# A helical minibinder for a mycobacterial pyridoxamine 5'-phosphate oxidase

The target was pyridoxamine 5'-phosphate oxidase from Mycobacterium.

Target sequence: MAQRELEELSDAECFELLATGRVGRLVYQDDLGPLAVPVNYAMAGHDIVLRVEGGAKQAAMAQPMLAFEVDHVDEGQQSAWSVLVRGPGAEVDMERIPALLREMDGHFPKPWALGIHNVWLRIVPTTITGRRLGGQRRSW

Starting binder sequence: NLSKLLKKMILEILKLMDESYKSDDDESLEELIKLYKEFKKAFKEAKKNGEDDDEDLEINELFIDYTEESIEFLKERRQ

Every structure described here, and every gain, loss or lack of change in binding, is a computational estimate rather than a measurement.

## Helices 1 and 3 against the target's loops

The first round applied Y21L to helix 1 of the binder, where the tyrosine lay against target P111. Introducing it brought a steep decline in predicted binding, and no reliable complex emerged. Leucine may have lacked the reach and flat face that let a ring rest on proline. The starting sequence remained the working design.

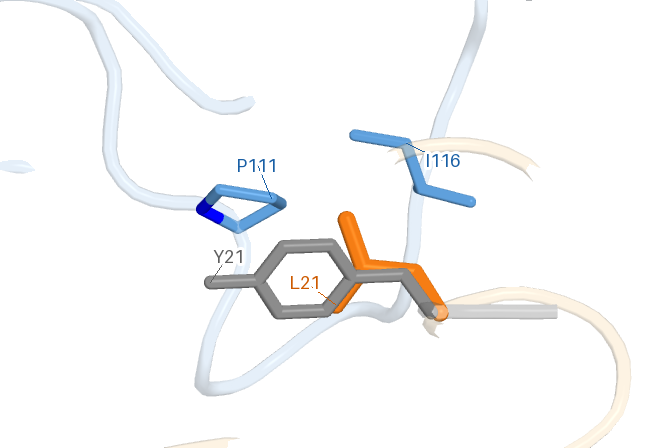
Binder mutation Y21L, overlaid on the earlier pose near target P111 and I116, with the old side chain gray, the new one orange and target residues blue. The close-ups each come from a single predicted structure, whose polar contacts are dashed; some don't hold up in repeat predictions, and the text doesn't count them.

Next, L62A shortened a helix 3 leucine that touched target L101, D105 and G106. Modelled binding persisted about unchanged. The binder sat differently, with alanine against target F108 and K110, so repositioning may have offset the lost bulk. The mutation was not kept.

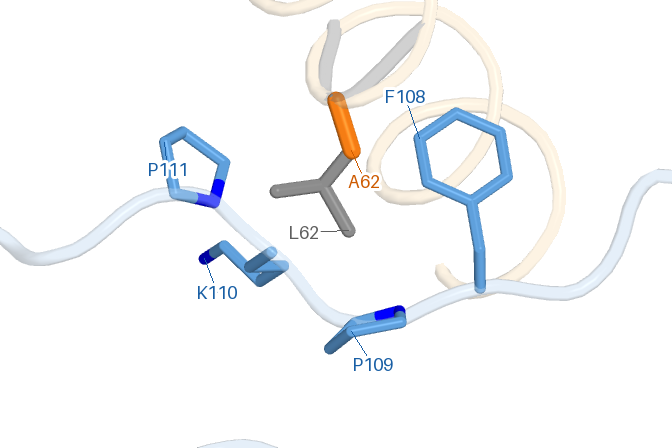
L62A near target F108, K110 and P111, with the old binder overlaid on the new pose.

D65L replaced a helix 3 aspartate that had no lasting contact with the target. The variant looked like a better binder in the prediction and became the working design. Leucine met target F108, probably giving that ring a more suitable, nonpolar partner. The pose also shifted: binder L14 gained target M94 and P98, binder Y21 traded target P111 for N118, and binder D18 lost its salt bridge to target R51.

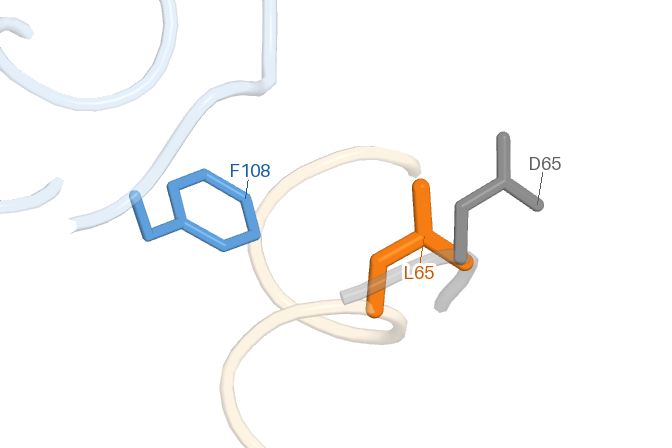
D65L beside target F108.

## The C-terminal half of helix 3

E69F exchanged a glutamate that formed a salt bridge with target K110 and touched P111. The result was a large drop in predicted binding, with no dependable pose, and it was discarded. A bulky, uncharged ring presumably made a poor substitute for the lysine's acidic partner.

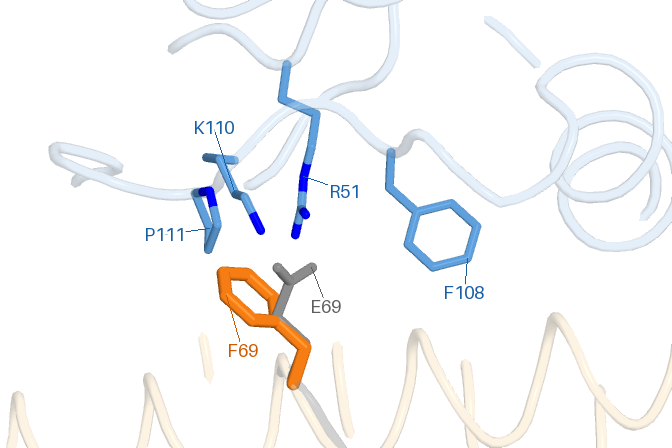
E69F overlaid on the earlier pose near target F108, K110 and P111.

F73Y added a hydroxyl to a ring resting on target P111. With it applied, computed binding held about steady. Tyrosine kept that contact and hydrogen-bonded to the backbone of target A113, a bond that may only have repaid the cost of shedding water. The working design stayed as it was.

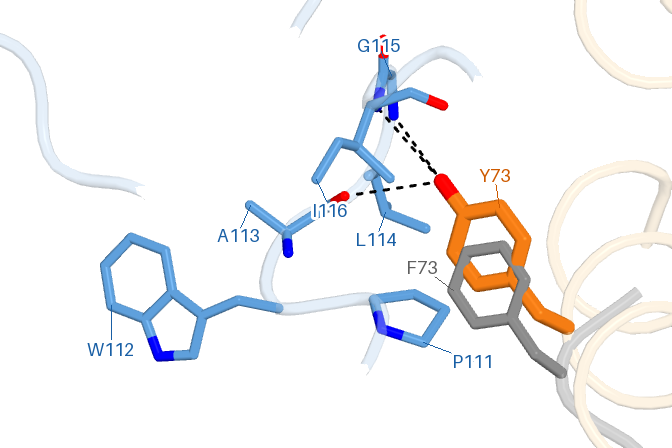
F73Y beside the target loop from P111 to I116.

S23T/D53T/F73E altered that same ring and two binder loop residues with no regular target contact. The variant looked like a far worse binder in the model and was dropped. The threonines made no steady contacts, while E73 paired with target K110 in a shifted pose that drew binder L14 off target M94 and P98. Losing the ring was a plausible cause, though effects of the loop mutations could not be excluded.

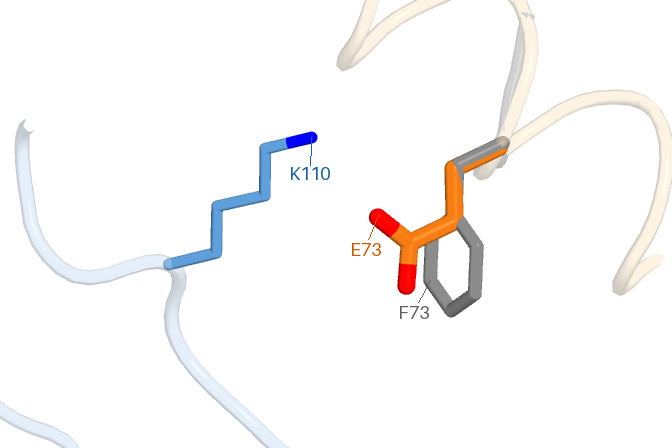
F73E and target K110, with the old binder overlaid on the new pose.

## Around target L114, N118 and W120

L14F/Y66W/R77D changed a leucine lying against target M94, I97 and P98; a tyrosine touching target L101, F108 and W120 and hydrogen-bonded to the last; and an arginine bonded to the backbone of target G115. Predicted binding fell sharply, no trustworthy pose was found, and the set was rejected. Crowding by the larger rings or the charge reversal could have been responsible.

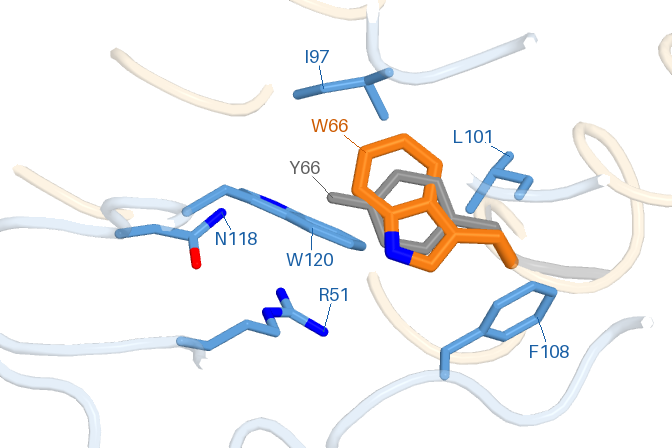
Y66W overlaid on the earlier pose near target L101, F108 and W120.

Y21I replaced a tyrosine that now hydrogen-bonded to target R51 and touched L114 and N118. Modelled binding weakened greatly, so it was not adopted. Of those partners, isoleucine kept only N118, and binder R77 lost its bond to target G115. As with leucine, a branched side chain seemed unable to cover the surface that a ring did.

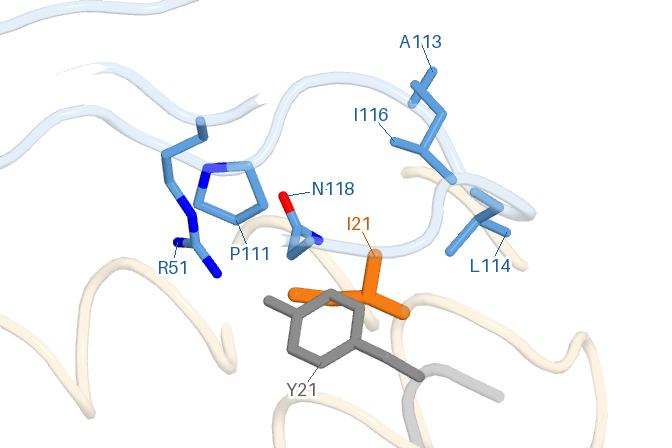
Y21I near target R51, L114 and N118.

R77M removed the arginine's hydrogen bond to the target G115 backbone. The variant was predicted to bind neither better nor worse than the working design and was set aside. Methionine lay against target L114, and binder Y66 switched its hydrogen bond from target W120 to R51. Nonpolar contact apparently could stand in for the arginine's bond.

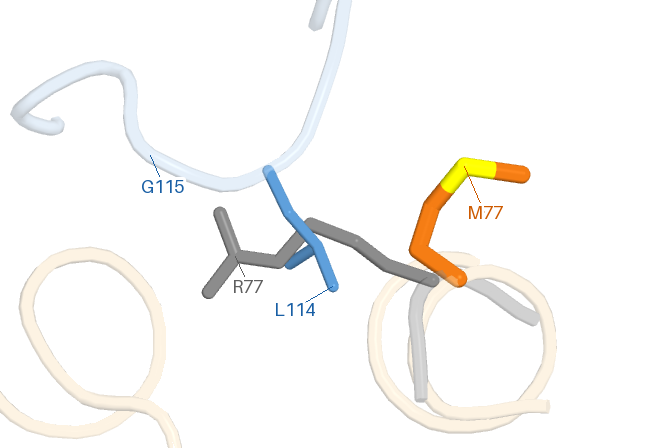
R77M beside target L114 and G115.

## The target's helical patch and its surroundings

E58K/I59K/Y66F changed a glutamate salt-bridged to target R102 and close to D105, an isoleucine against target P98 and R102, and the tyrosine bonded to target W120. Together they gave a severe decline in computed binding and no credible pose, and none was kept. Two lysines beside an arginine suggested repulsion, but this round could not apportion blame.

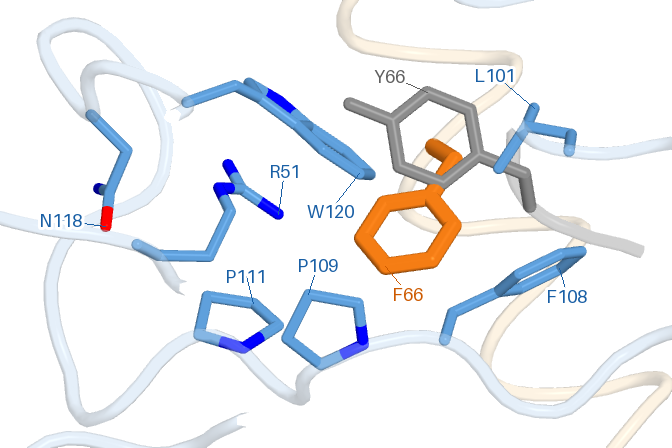
Y66F among target L101, F108 and W120.

K22L/E55N/F63Y altered a lysine whose backbone bonded to that of target I116, another glutamate paired with target R102, and a ring against target L101. Expected binding weakened markedly, leaving no convincing pose, and the working design stood. The missing charge or a hydroxyl in nonpolar surroundings might have contributed.

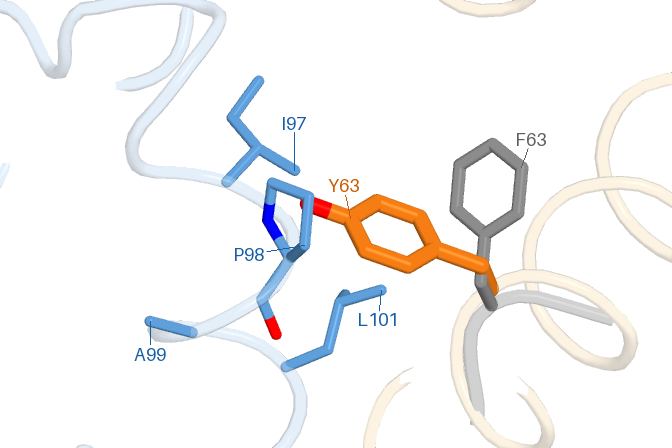
F63Y overlaid on the earlier pose near target I97, P98 and L101.

D18N/Y21F/I59M changed an aspartate that grazed target M94 and N118, the tyrosine bonded to target R51, and the isoleucine at target P98 and R102. The variant looked like a worse binder in the prediction and was not retained. N18 hydrogen-bonded to target N118, F21 kept its packing without the R51 bond, and M59 kept both partners, while binder E58 lost its packing against target R102. These modest changes offered no clear explanation.

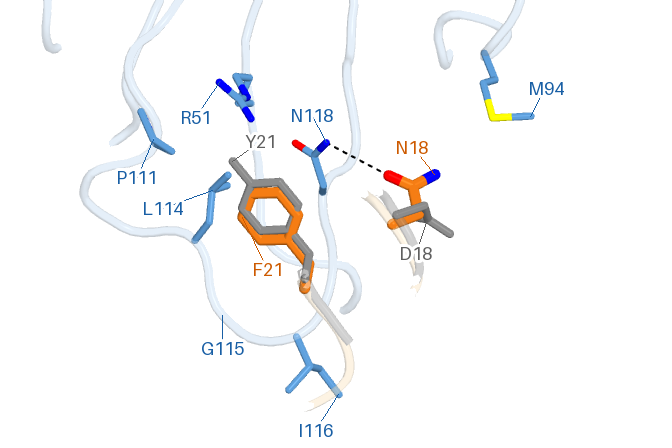
Y21F and D18N near target R51, M94, L114 and N118.

K15V/E55V/E69A replaced a lysine touching target M94 and the glutamates paired with target R102 and K110. Introducing them caused a deep loss of predicted binding, with no reliable pose, and they were abandoned. Removing both salt bridges was a likely burden, although no mutation was isolated.

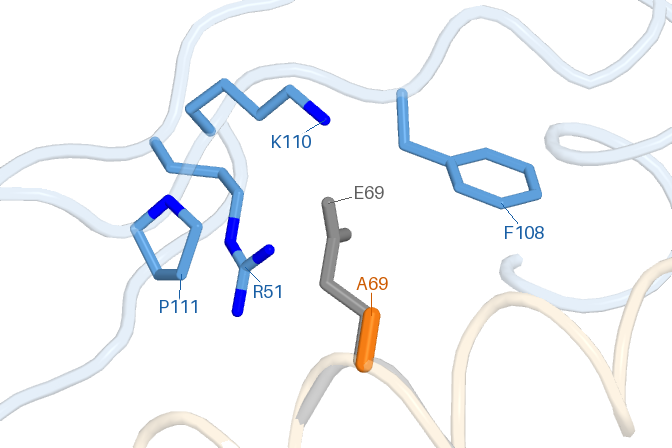
E69A overlaid on the earlier pose near target K110 and P111.

## The binder's tyrosines and their neighbours

Y66F alone removed the hydroxyl bonded to target W120. Modelled binding stayed essentially level, and the tyrosine was retained. Phenylalanine still touched target L101, F108 and W120, implying that the ring did the work. The decline with E58K/I59K/Y66F therefore probably involved the lysines.

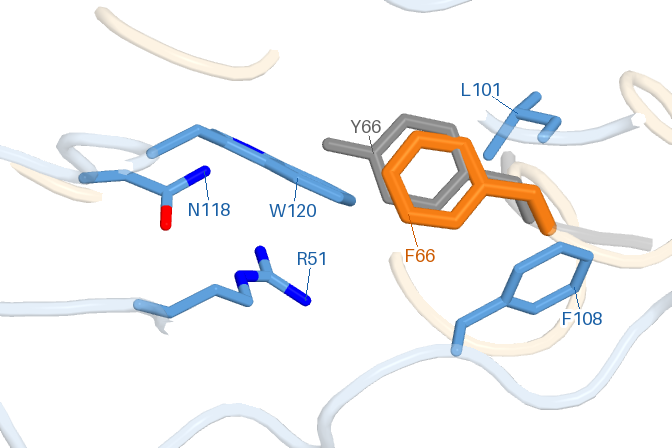
Y66F beside target L101, F108 and W120.

Y21F alone removed the hydroxyl bonded to target R51. The variant looked about equal to the working design in predicted binding and did not replace it. The ring still met target L114 and N118, so aromatic shape seemed to matter more than the bond. By itself, this mutation could not explain the decline with D18N/Y21F/I59M.

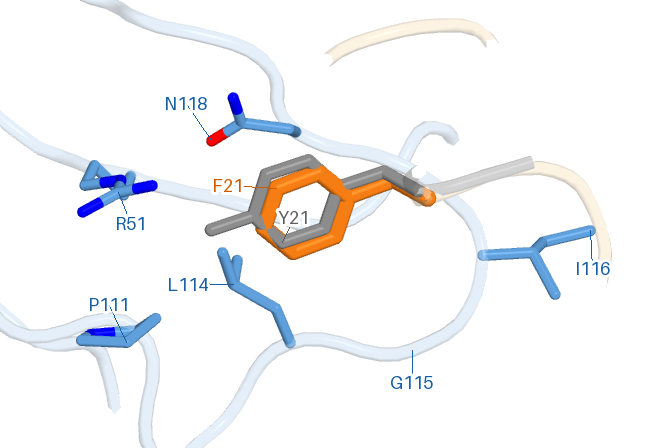
Y21F near target R51, L114 and N118.

K15W/Y21G/K22Y changed the lysine at target M94, the tyrosine at target R51, L114 and N118, and the lysine backbone-bonded to target I116. Computed binding dropped steeply, no dependable pose remained, and the set was discarded. Glycine removed the ring and may have loosened the helix, though the added aromatics could also have interfered.

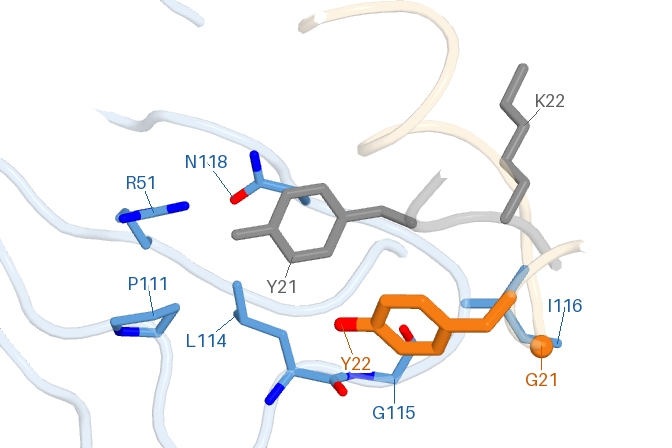
Y21G and K22Y overlaid on the earlier pose near target L114, I116 and N118.

## Beside target P98, L101 and H117

I10A/K22E/L62A altered an isoleucine against target P98, the lysine at target I116, and a leucine against target L101 and R102. With these applied, predicted binding strengthened, and the variant became the working design. A10 only brushed target P98, A62 kept both partners, and E22 touched and hydrogen-bonded to target H117. Binder D18 regained its salt bridge to target R51, and binder Y21 left target N118 for P111 and a backbone bond with G115, while binder E55 lost target R102. Smaller side chains may have let the helices settle as glutamate engaged the histidine, but no single mutation could be credited.

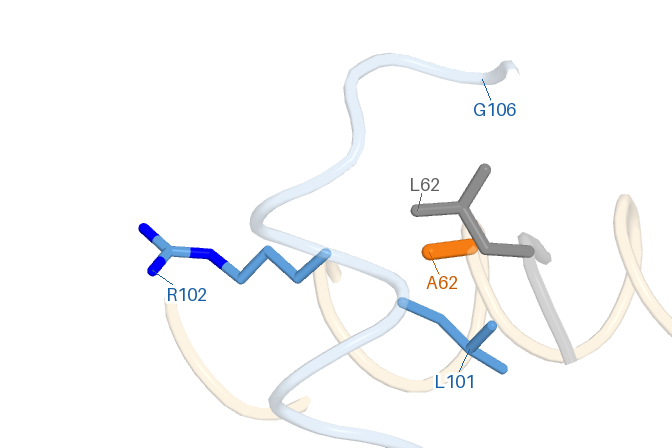
L62A near target L101, R102 and G106.

## What the target asks of a binder

The best design overall carried I10A/K22E/L62A/D65L. Its predicted binding was far better than that of the starting design, and its interface was modelled with confidence.

Final binder sequence: NLSKLLKKMALEILKLMDESYESDDDESLEELIKLYKEFKKAFKEAKKNGEDDDEDLEINEAFILYTEESIEFLKERRQ

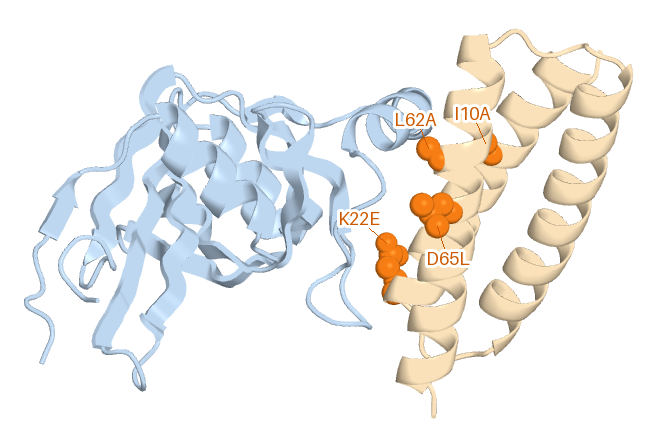
The whole final complex, with the target pale blue, the binder pale orange and side chains that differ from the start as orange spheres.

The predictions favored nonpolar coverage of the target's M94–R102 helix, supplied by binder L11, L14, I59 and F63, with alanine sufficient at binder positions 10 and 62. They favored leucine over aspartate at binder position 65, against target F108, the only gain traced to a single mutation. Binder positions 21, 66 and 73 were well served by phenylalanine or tyrosine, the hydroxyl making little difference, and position 77 accepted arginine or methionine.

Around this core, the favored design set acidic residues against polar partners: binder D18, E22, E58 and E69 met target R51, H117, R102 and K110, respectively. The clearest things to avoid, according to the predictions, were leucine or isoleucine at binder position 21 and phenylalanine at 69. Lysines facing target R102, larger rings at binder positions 14 and 66, and glutamate at 73 were also suspect, though each appeared only alongside other mutations.